Biochemist: This site on a bacterial YgiT-type zinc finger mixes greasy side chains with acidic ones. How does a nanobody cover the former without stranding the latter away from water?

The target sequence is MHQHIPTQCPICAGRVEQGTTTFAVDLKSGLIVVRNVPALVCTQCGEEWIEDSTAIELEQITARAKAQNSQLEVVSM

The starting nanobody is EVQLVESGGGVVQPGRSLRLSCAASGFTFSSYRIHWVRQAPGKGLEWIGWILKLDFAKYNPSLKSLVTISRDDSTNTLYLQMNSLRAEDTAIYYCARARYSDGEMTLDYWGKGTLVTVSS

The two are predicted to dock like this:
Amino acid sequence: MHQHIPTQCPICAGRVEQGTTTFAVDLKSGLIVVRNVPALVCTQCGEEWIEDSTAIELEQITARAKAQNSQLEVVSM
Amino acid sequence: EVQLVESGGGVVQPGRSLRLSCAASGFTFSSYRIHWVRQAPGKGLEWIGWILKLDFAKYNPSLKSLVTISRDDSTNTLYLQMNSLRAEDTAIYYCARARYSDGEMTLDYWGKGTLVTVSS
Repeated sequence: MHQHIPTQCPICAGRVEQGTTTFAVDLKSGLIVVRNVPALVCTQCGEEWIEDSTAIELEQITARAKAQNSQLEVVSM
Repeated sequence: EVQLVESGGGVVQPGRSLRLSCAASGFTFSSYRIHWVRQAPGKGLEWIGWILKLDFAKYNPSLKSLVTISRDDSTNTLYLQMNSLRAEDTAIYYCARARYSDGEMTLDYWGKGTLVTVSS
């Protein structure tokens, strides 16, 4: 049973697999890297699907780093 | 009413560049990911890419060197820059609104598409 994991890419109908991706944002004040971001990856077209809640977390991490004027921040989900 | 309207398509010569636009209305543009997707004649849909804020974008690896996606939240517009166009880039280009929540991936609203023809 595939709980919360779709079986096919909705664009190309290829097989999707659970994995992770790296999000990197180069703000002129610094670099923020978020590792181990959960994602479904389509094996046919390479599309990376991240949950909407995960995208919100990425934006919050970025906003916090900007507010702190971090020159380099590497975090892991 | 949710609307996505693509524009900028047309006939172009091989090797040239073209920028497509996707104008969004009827929803909070900044709260959604919008995908660029294309369909060549007689072929299935092909994912091009998507973008989050702050220039975080993901692209189909086979197209990554040829395309750039950008967004302007002040005008609710998504852009697709395509360079070094080839005959195989002839397709209808769509923007589509995406959601992925609770294990459900959906593309719930699509534009009508804009046709790009790359021909000598």

Structural biologist: All structures and binding effects here come from computation, not experiment. Each chain is numbered sequentially, without an antibody scheme. Replacements are always in the nanobody, and the residues they touch are the target's.

Biochemist: In CDR2, Phe56 rests against target Phe23. Does Phe56Ser leave binding intact?

Structural biologist: No, it greatly impairs predicted binding. No reliable pose emerges, but serine is probably too small and polar to cover that ring.

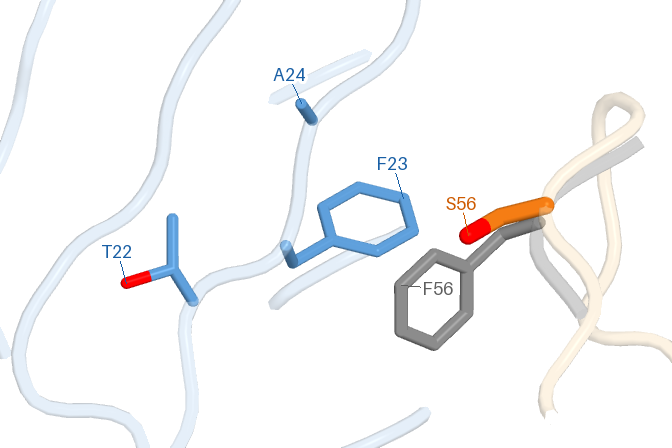
Phe56Ser is overlaid on the reference pose near target Phe23, with the old side chain gray, the new one orange and target residues blue. In every panel, a dashed line is a polar contact in that particular model; the text follows the consensus of the predictions, so the two can differ.

Biochemist: Lys58 hydrogen-bonds to Thr21 and Thr22 and pairs with Glu48, while Met105 in CDR3 touches Pro6, Pro10, Val16, Leu40 and Trp49. Is Lys58Gln+Met105Phe worse than our reference, the starting design?

Structural biologist: Yes, it is predicted to be worse, with no dependable structure. The lost charge or the rigid ring could be responsible.

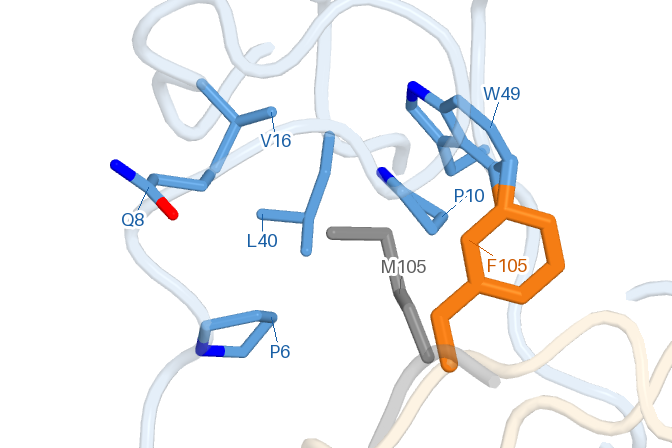
Met105Phe is shown among target Pro6, Pro10, Leu40 and Trp49.

Biochemist: Tyr100 in CDR3 lies against Leu40, Trp49, Ile50 and Glu51, and its backbone hydrogen-bonds to Asp52. Would Tyr100Pro mature affinity?

Structural biologist: No, it erodes predicted affinity. The pose is uncertain, but proline lacks both the aromatic ring and a backbone NH, and either may matter.

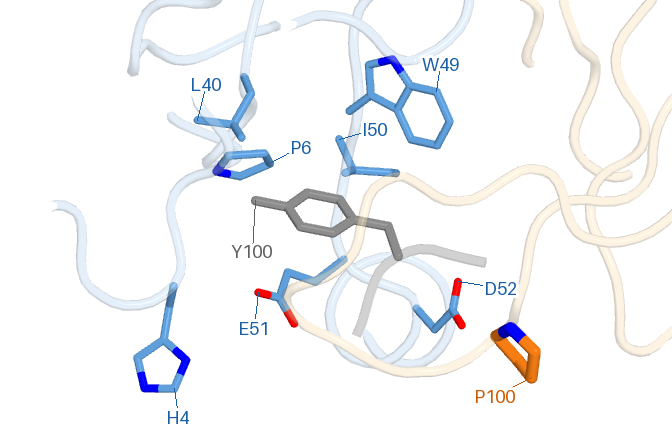
Tyr100Pro is overlaid on the reference pose near target Trp49 and Asp52.

Biochemist: Lys53 in CDR2 leans on Glu59. Does Lys53His improve binding, or is it a liability?

Structural biologist: Neither; it is predicted to be neutral, so lysine stays. Histidine also reaches Glu59, which may be enough.

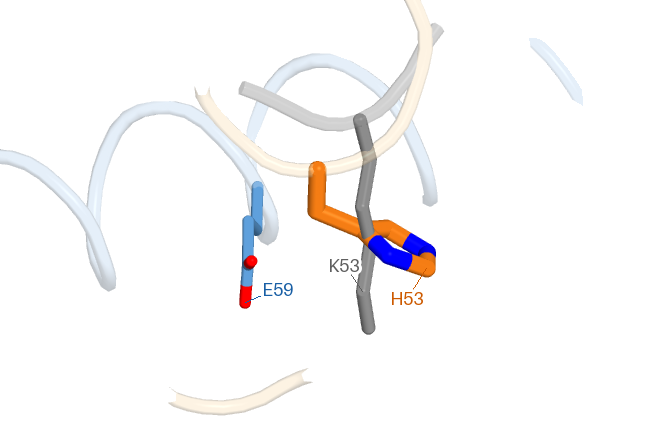
Lys53His is shown beside target Glu59.

Biochemist: Leu54 in CDR2 touches Thr62, and Tyr100 covers the patch around Trp49. Does Leu54Gln+Tyr100Lys preserve binding?

Structural biologist: No, computed binding falls sharply, with no trustworthy pose. Both put polar groups where hydrophobic packing was, though this round cannot apportion the blame.

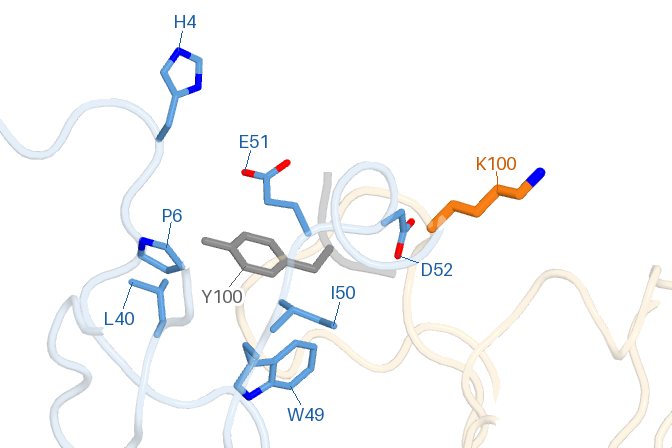
Tyr100Lys is overlaid on the reference pose near target Leu40 and Trp49.

Biochemist: Back to Phe56, against Phe23. Is Phe56Ile worse than the reference?

Structural biologist: No, it is predicted to be far better and becomes the reference. Isoleucine keeps Phe23 and adds Val25, Leu58, Glu59 and Thr62. Its compact, branched shape probably fits between the target's strand and helix better than a flat ring. Neighbouring CDR2 residues also gain helix contacts, although nanobody Arg99 loses its salt bridge to Asp52.

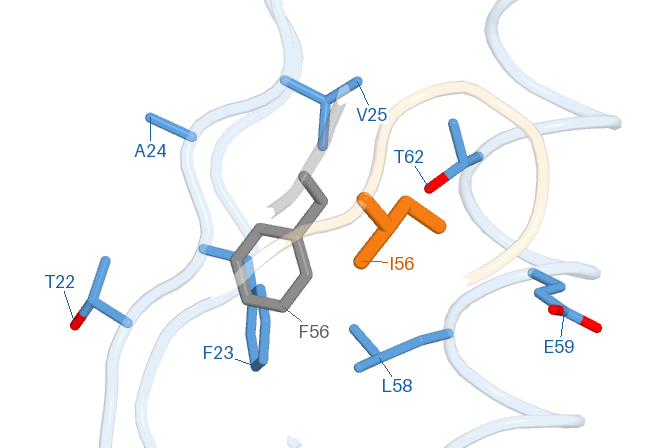
Phe56Ile is shown with target Phe23, Val25, Leu58 and Thr62.

Biochemist: Leu52 in CDR2 now touches Ala55 and Glu59, while Gly103 in CDR3 grazes His4 and Pro6. Would Leu52Met+Gly103Asn count as affinity-maturing?

Structural biologist: Yes, predicted affinity rises, and both enter the reference. Methionine keeps only Ala55, and asparagine just brushes His2, His4 and Pro6. Nearby contacts with Glu59 reshuffle, but nothing clearly explains the gain or credits either replacement.

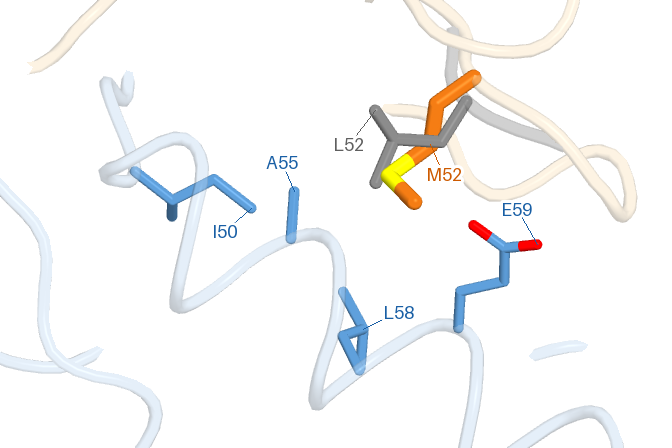
Leu52Met is shown near target Ala55 and Glu59.

Biochemist: Ala98 in CDR3 sits against Trp49, and Asn103 skims the target's N-terminal segment. Is Ala98Arg+Asn103Glu an improvement or a liability?

Structural biologist: A predicted liability. Arginine keeps Trp49 and even hydrogen-bonds to the Ile50 backbone, while glutamate grazes His4. Accommodating the new charges may cost more than that bond repays.

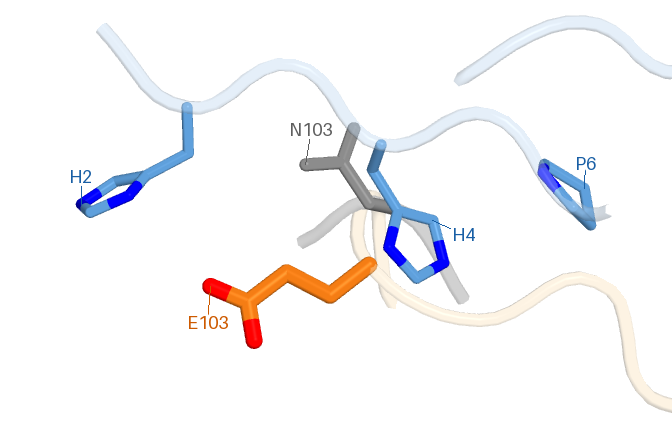
Asn103Glu is shown near target His2, His4 and Pro6.

Biochemist: Arg33 in CDR1 lies against Ile50, hydrogen-bonds to its backbone and forms a salt bridge with Asp52. Asn103 has only those glancing contacts. Does Arg33Pro+Asn103Gly leave binding intact?

Structural biologist: No, modelled binding is severely impaired. Proline makes no lasting contact, glycine brushes Glu51, and nanobody Lys53 loses a salt bridge to Glu59. Losing arginine seems the likelier cause, though it is not isolated.

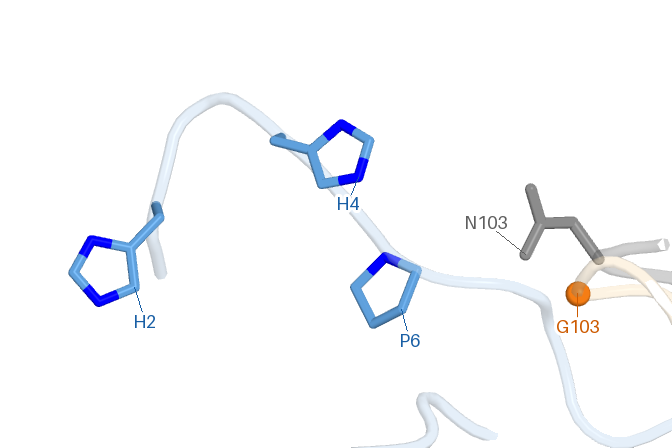
Asn103Gly is shown near target His2, His4 and Pro6.

Biochemist: Trp50 in CDR2 meets Phe23 and hydrogen-bonds to the Glu48 backbone, while Thr106 in CDR3 hardly reaches Trp49. Is Trp50Ser+Thr106Ser worse than the reference?

Structural biologist: Yes, far worse in the prediction, with no settled pose. Serine probably cannot match the indole's surface or reach, although the other replacement may contribute.

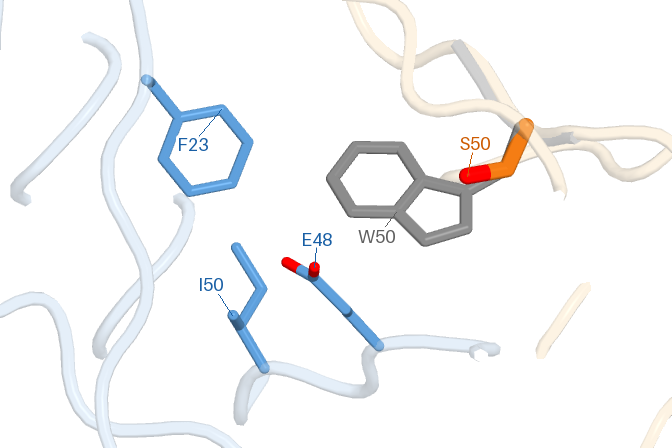
Trp50Ser is overlaid on the reference pose near target Phe23, Glu48 and Ile50.

Biochemist: Arg33 holds Ile50 and Asp52, and Met105 nestles beside Leu40 and Trp49. Would Arg33Pro+Met105Tyr mature affinity?

Structural biologist: No, expected affinity drops steeply. The new contacts are uncertain, but proline cannot supply arginine's bonds, and tyrosine may fit poorly.

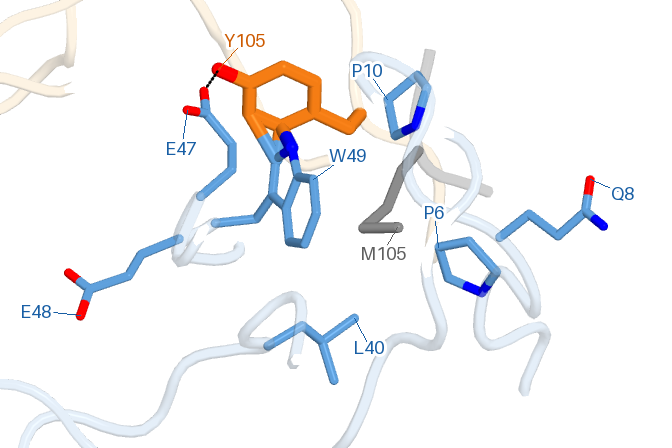
Met105Tyr is shown among target Pro10, Leu40, Glu47 and Trp49.

Biochemist: Leu54 now lies along the target helix at Glu59, Thr62 and Ala63. Does Leu54Ala help or hurt?

Structural biologist: It hurts predicted binding badly. Alanine only grazes Val25 and Thr62, suggesting that leucine's nonpolar bulk is needed to cover the helix.

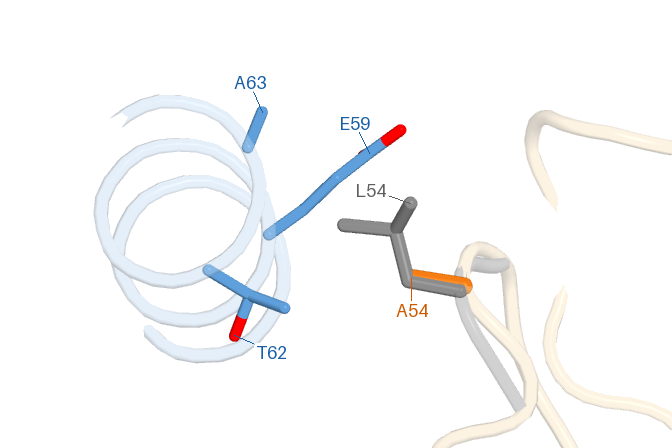
Leu54Ala is shown beside target Glu59, Thr62 and Ala63.

Biochemist: With Arg33 bonded to Ile50 and Asp52, and Asn103 lightly touching His2, His4 and Pro6, does binding survive Arg33Asn+Asn103Trp?

Structural biologist: It is predicted to suffer greatly, and no credible pose appears. Asparagine lacks arginine's reach and charge, while tryptophan might crowd the target's N-terminus.

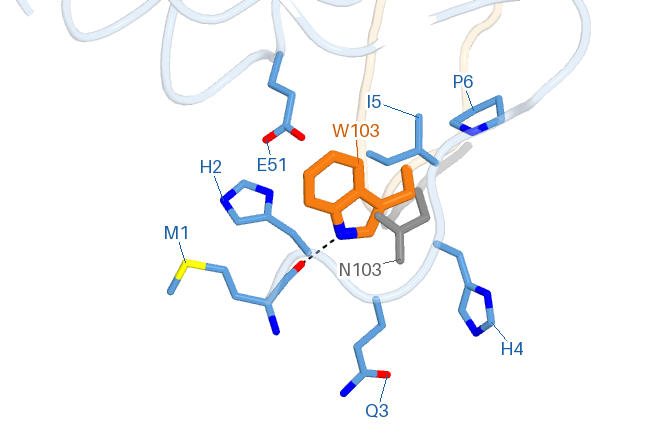
Asn103Trp is shown with target His2, His4, Pro6 and Glu51.

Biochemist: Met105 occupies its hydrophobic patch, and nearby Leu107 touches Ile11 and Trp49. Is Met105Tyr+Leu107Ile worse than the reference?

Structural biologist: Yes, computed binding is worse. Tyrosine hydrogen-bonds to Glu47 but gives up Pro6, Val16 and Leu40, and isoleucine loses Trp49. Nanobody Tyr100 also drops a backbone bond to Asp52. The original pair probably follows this surface more closely.

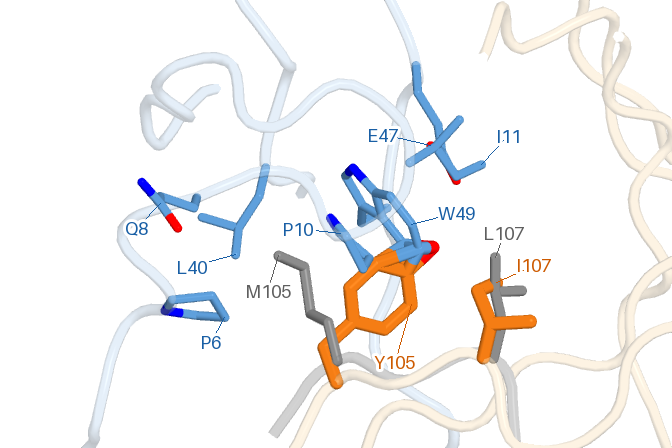
Met105Tyr+Leu107Ile is shown with target Pro10, Ile11, Glu47 and Trp49.

Biochemist: Ile56 contacts Phe23, Val25, Leu58 and Thr62, while Thr106 skims Trp49. Would Ile56Leu+Thr106Trp be affinity-maturing?

Structural biologist: No, it strongly erodes predicted affinity. Leucine loses Thr62, tryptophan still only skims Trp49, and nanobody Tyr100 again drops a bond to Asp52. Altered branching or added bulk may matter, but these modest shifts hardly explain so large a loss.

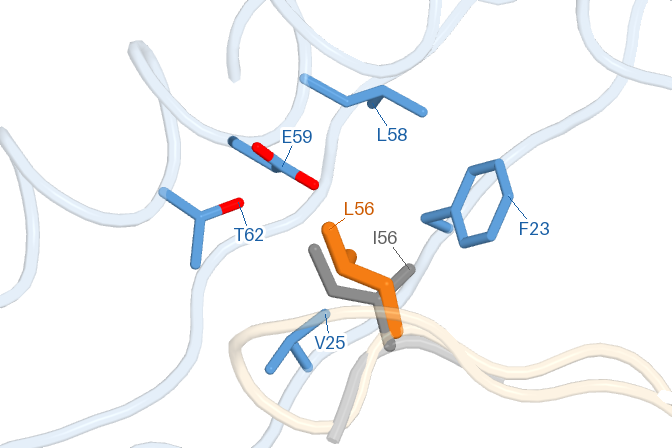
Ile56Leu is shown among target Phe23, Val25, Leu58 and Thr62.

Biochemist: Lys58 engages Thr21, Thr22, Phe23 and Glu48, and Tyr100 spans Leu40 and Trp49 through Asp52. Does Lys58Ala+Tyr100Val improve binding, or is it a liability?

Structural biologist: It is a major predicted liability. Alanine scarcely reaches Phe23 and Glu48, and valine just brushes Asp52. Nanobody His35 also loses its hydrogen bond to Glu47. Shortening both side chains probably loosens separate anchors at once.

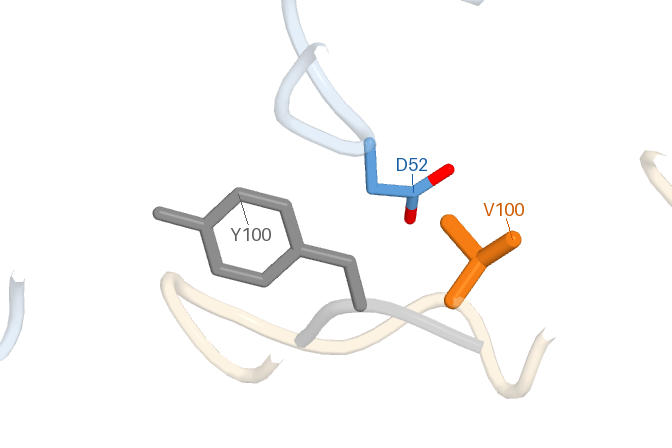
Tyr100Val is shown near target Asp52, with the reference nanobody overlaid on the new pose.

Biochemist: In this reference, Lys53 both touches Glu59 and forms a salt bridge with it. Does Lys53His leave binding intact here?

Structural biologist: Yes, predicted binding is essentially untouched, and lysine stays. Histidine lies against Glu59 and hydrogen-bonds to it, which may offset the lost salt bridge.

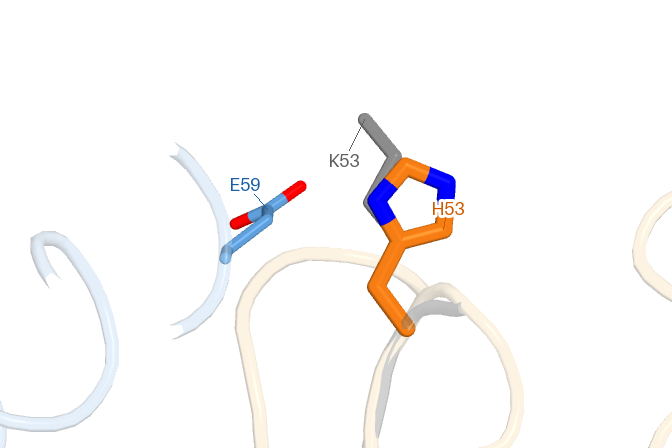
Lys53His is shown next to target Glu59.

Biochemist: Which design comes out best overall?

Structural biologist: The one carrying Leu52Met+Phe56Ile+Gly103Asn. It is predicted to bind far better than the start, with a confidently modelled interface.

Its sequence is EVQLVESGGGVVQPGRSLRLSCAASGFTFSSYRIHWVRQAPGKGLEWIGWIMKLDIAKYNPSLKSLVTISRDDSTNTLYLQMNSLRAEDTAIYYCARARYSDNEMTLDYWGKGTLVTVSS

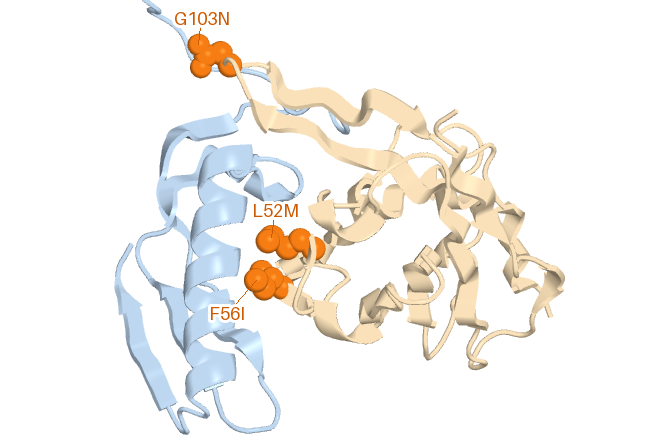
The whole complex shows the target in pale blue and the nanobody in pale orange, with side chains that differ from the start as orange spheres.

Biochemist: So what does this target want from a binder?

Structural biologist: The predictions favor well-fitted aliphatic side chains in CDR2: isoleucine at 56, between the target's strand and helix, and leucine at 54, along that helix. They also favor Tyr100, with its ring by target Trp49 and its backbone bonded to target Asp52. Single replacements support all three.

Paired replacements suggest, less directly, keeping the nanobody's long, positive Arg33 and Lys58 opposite target Asp52 and Glu48, its broad Trp50 against target Phe23, and its nonpolar Met105 and Leu107 around target Trp49. Nanobody Met52 and Asn103 are favored as a pair, and position 53 accepts lysine or histidine.

The predictions disfavor shrinking the hydrophobic anchors or making them polar, putting proline at 33 or 100, and probably placing an aromatic ring at 105. An extra hydrogen bond does not guarantee better predicted binding, especially when packing is lost along the way.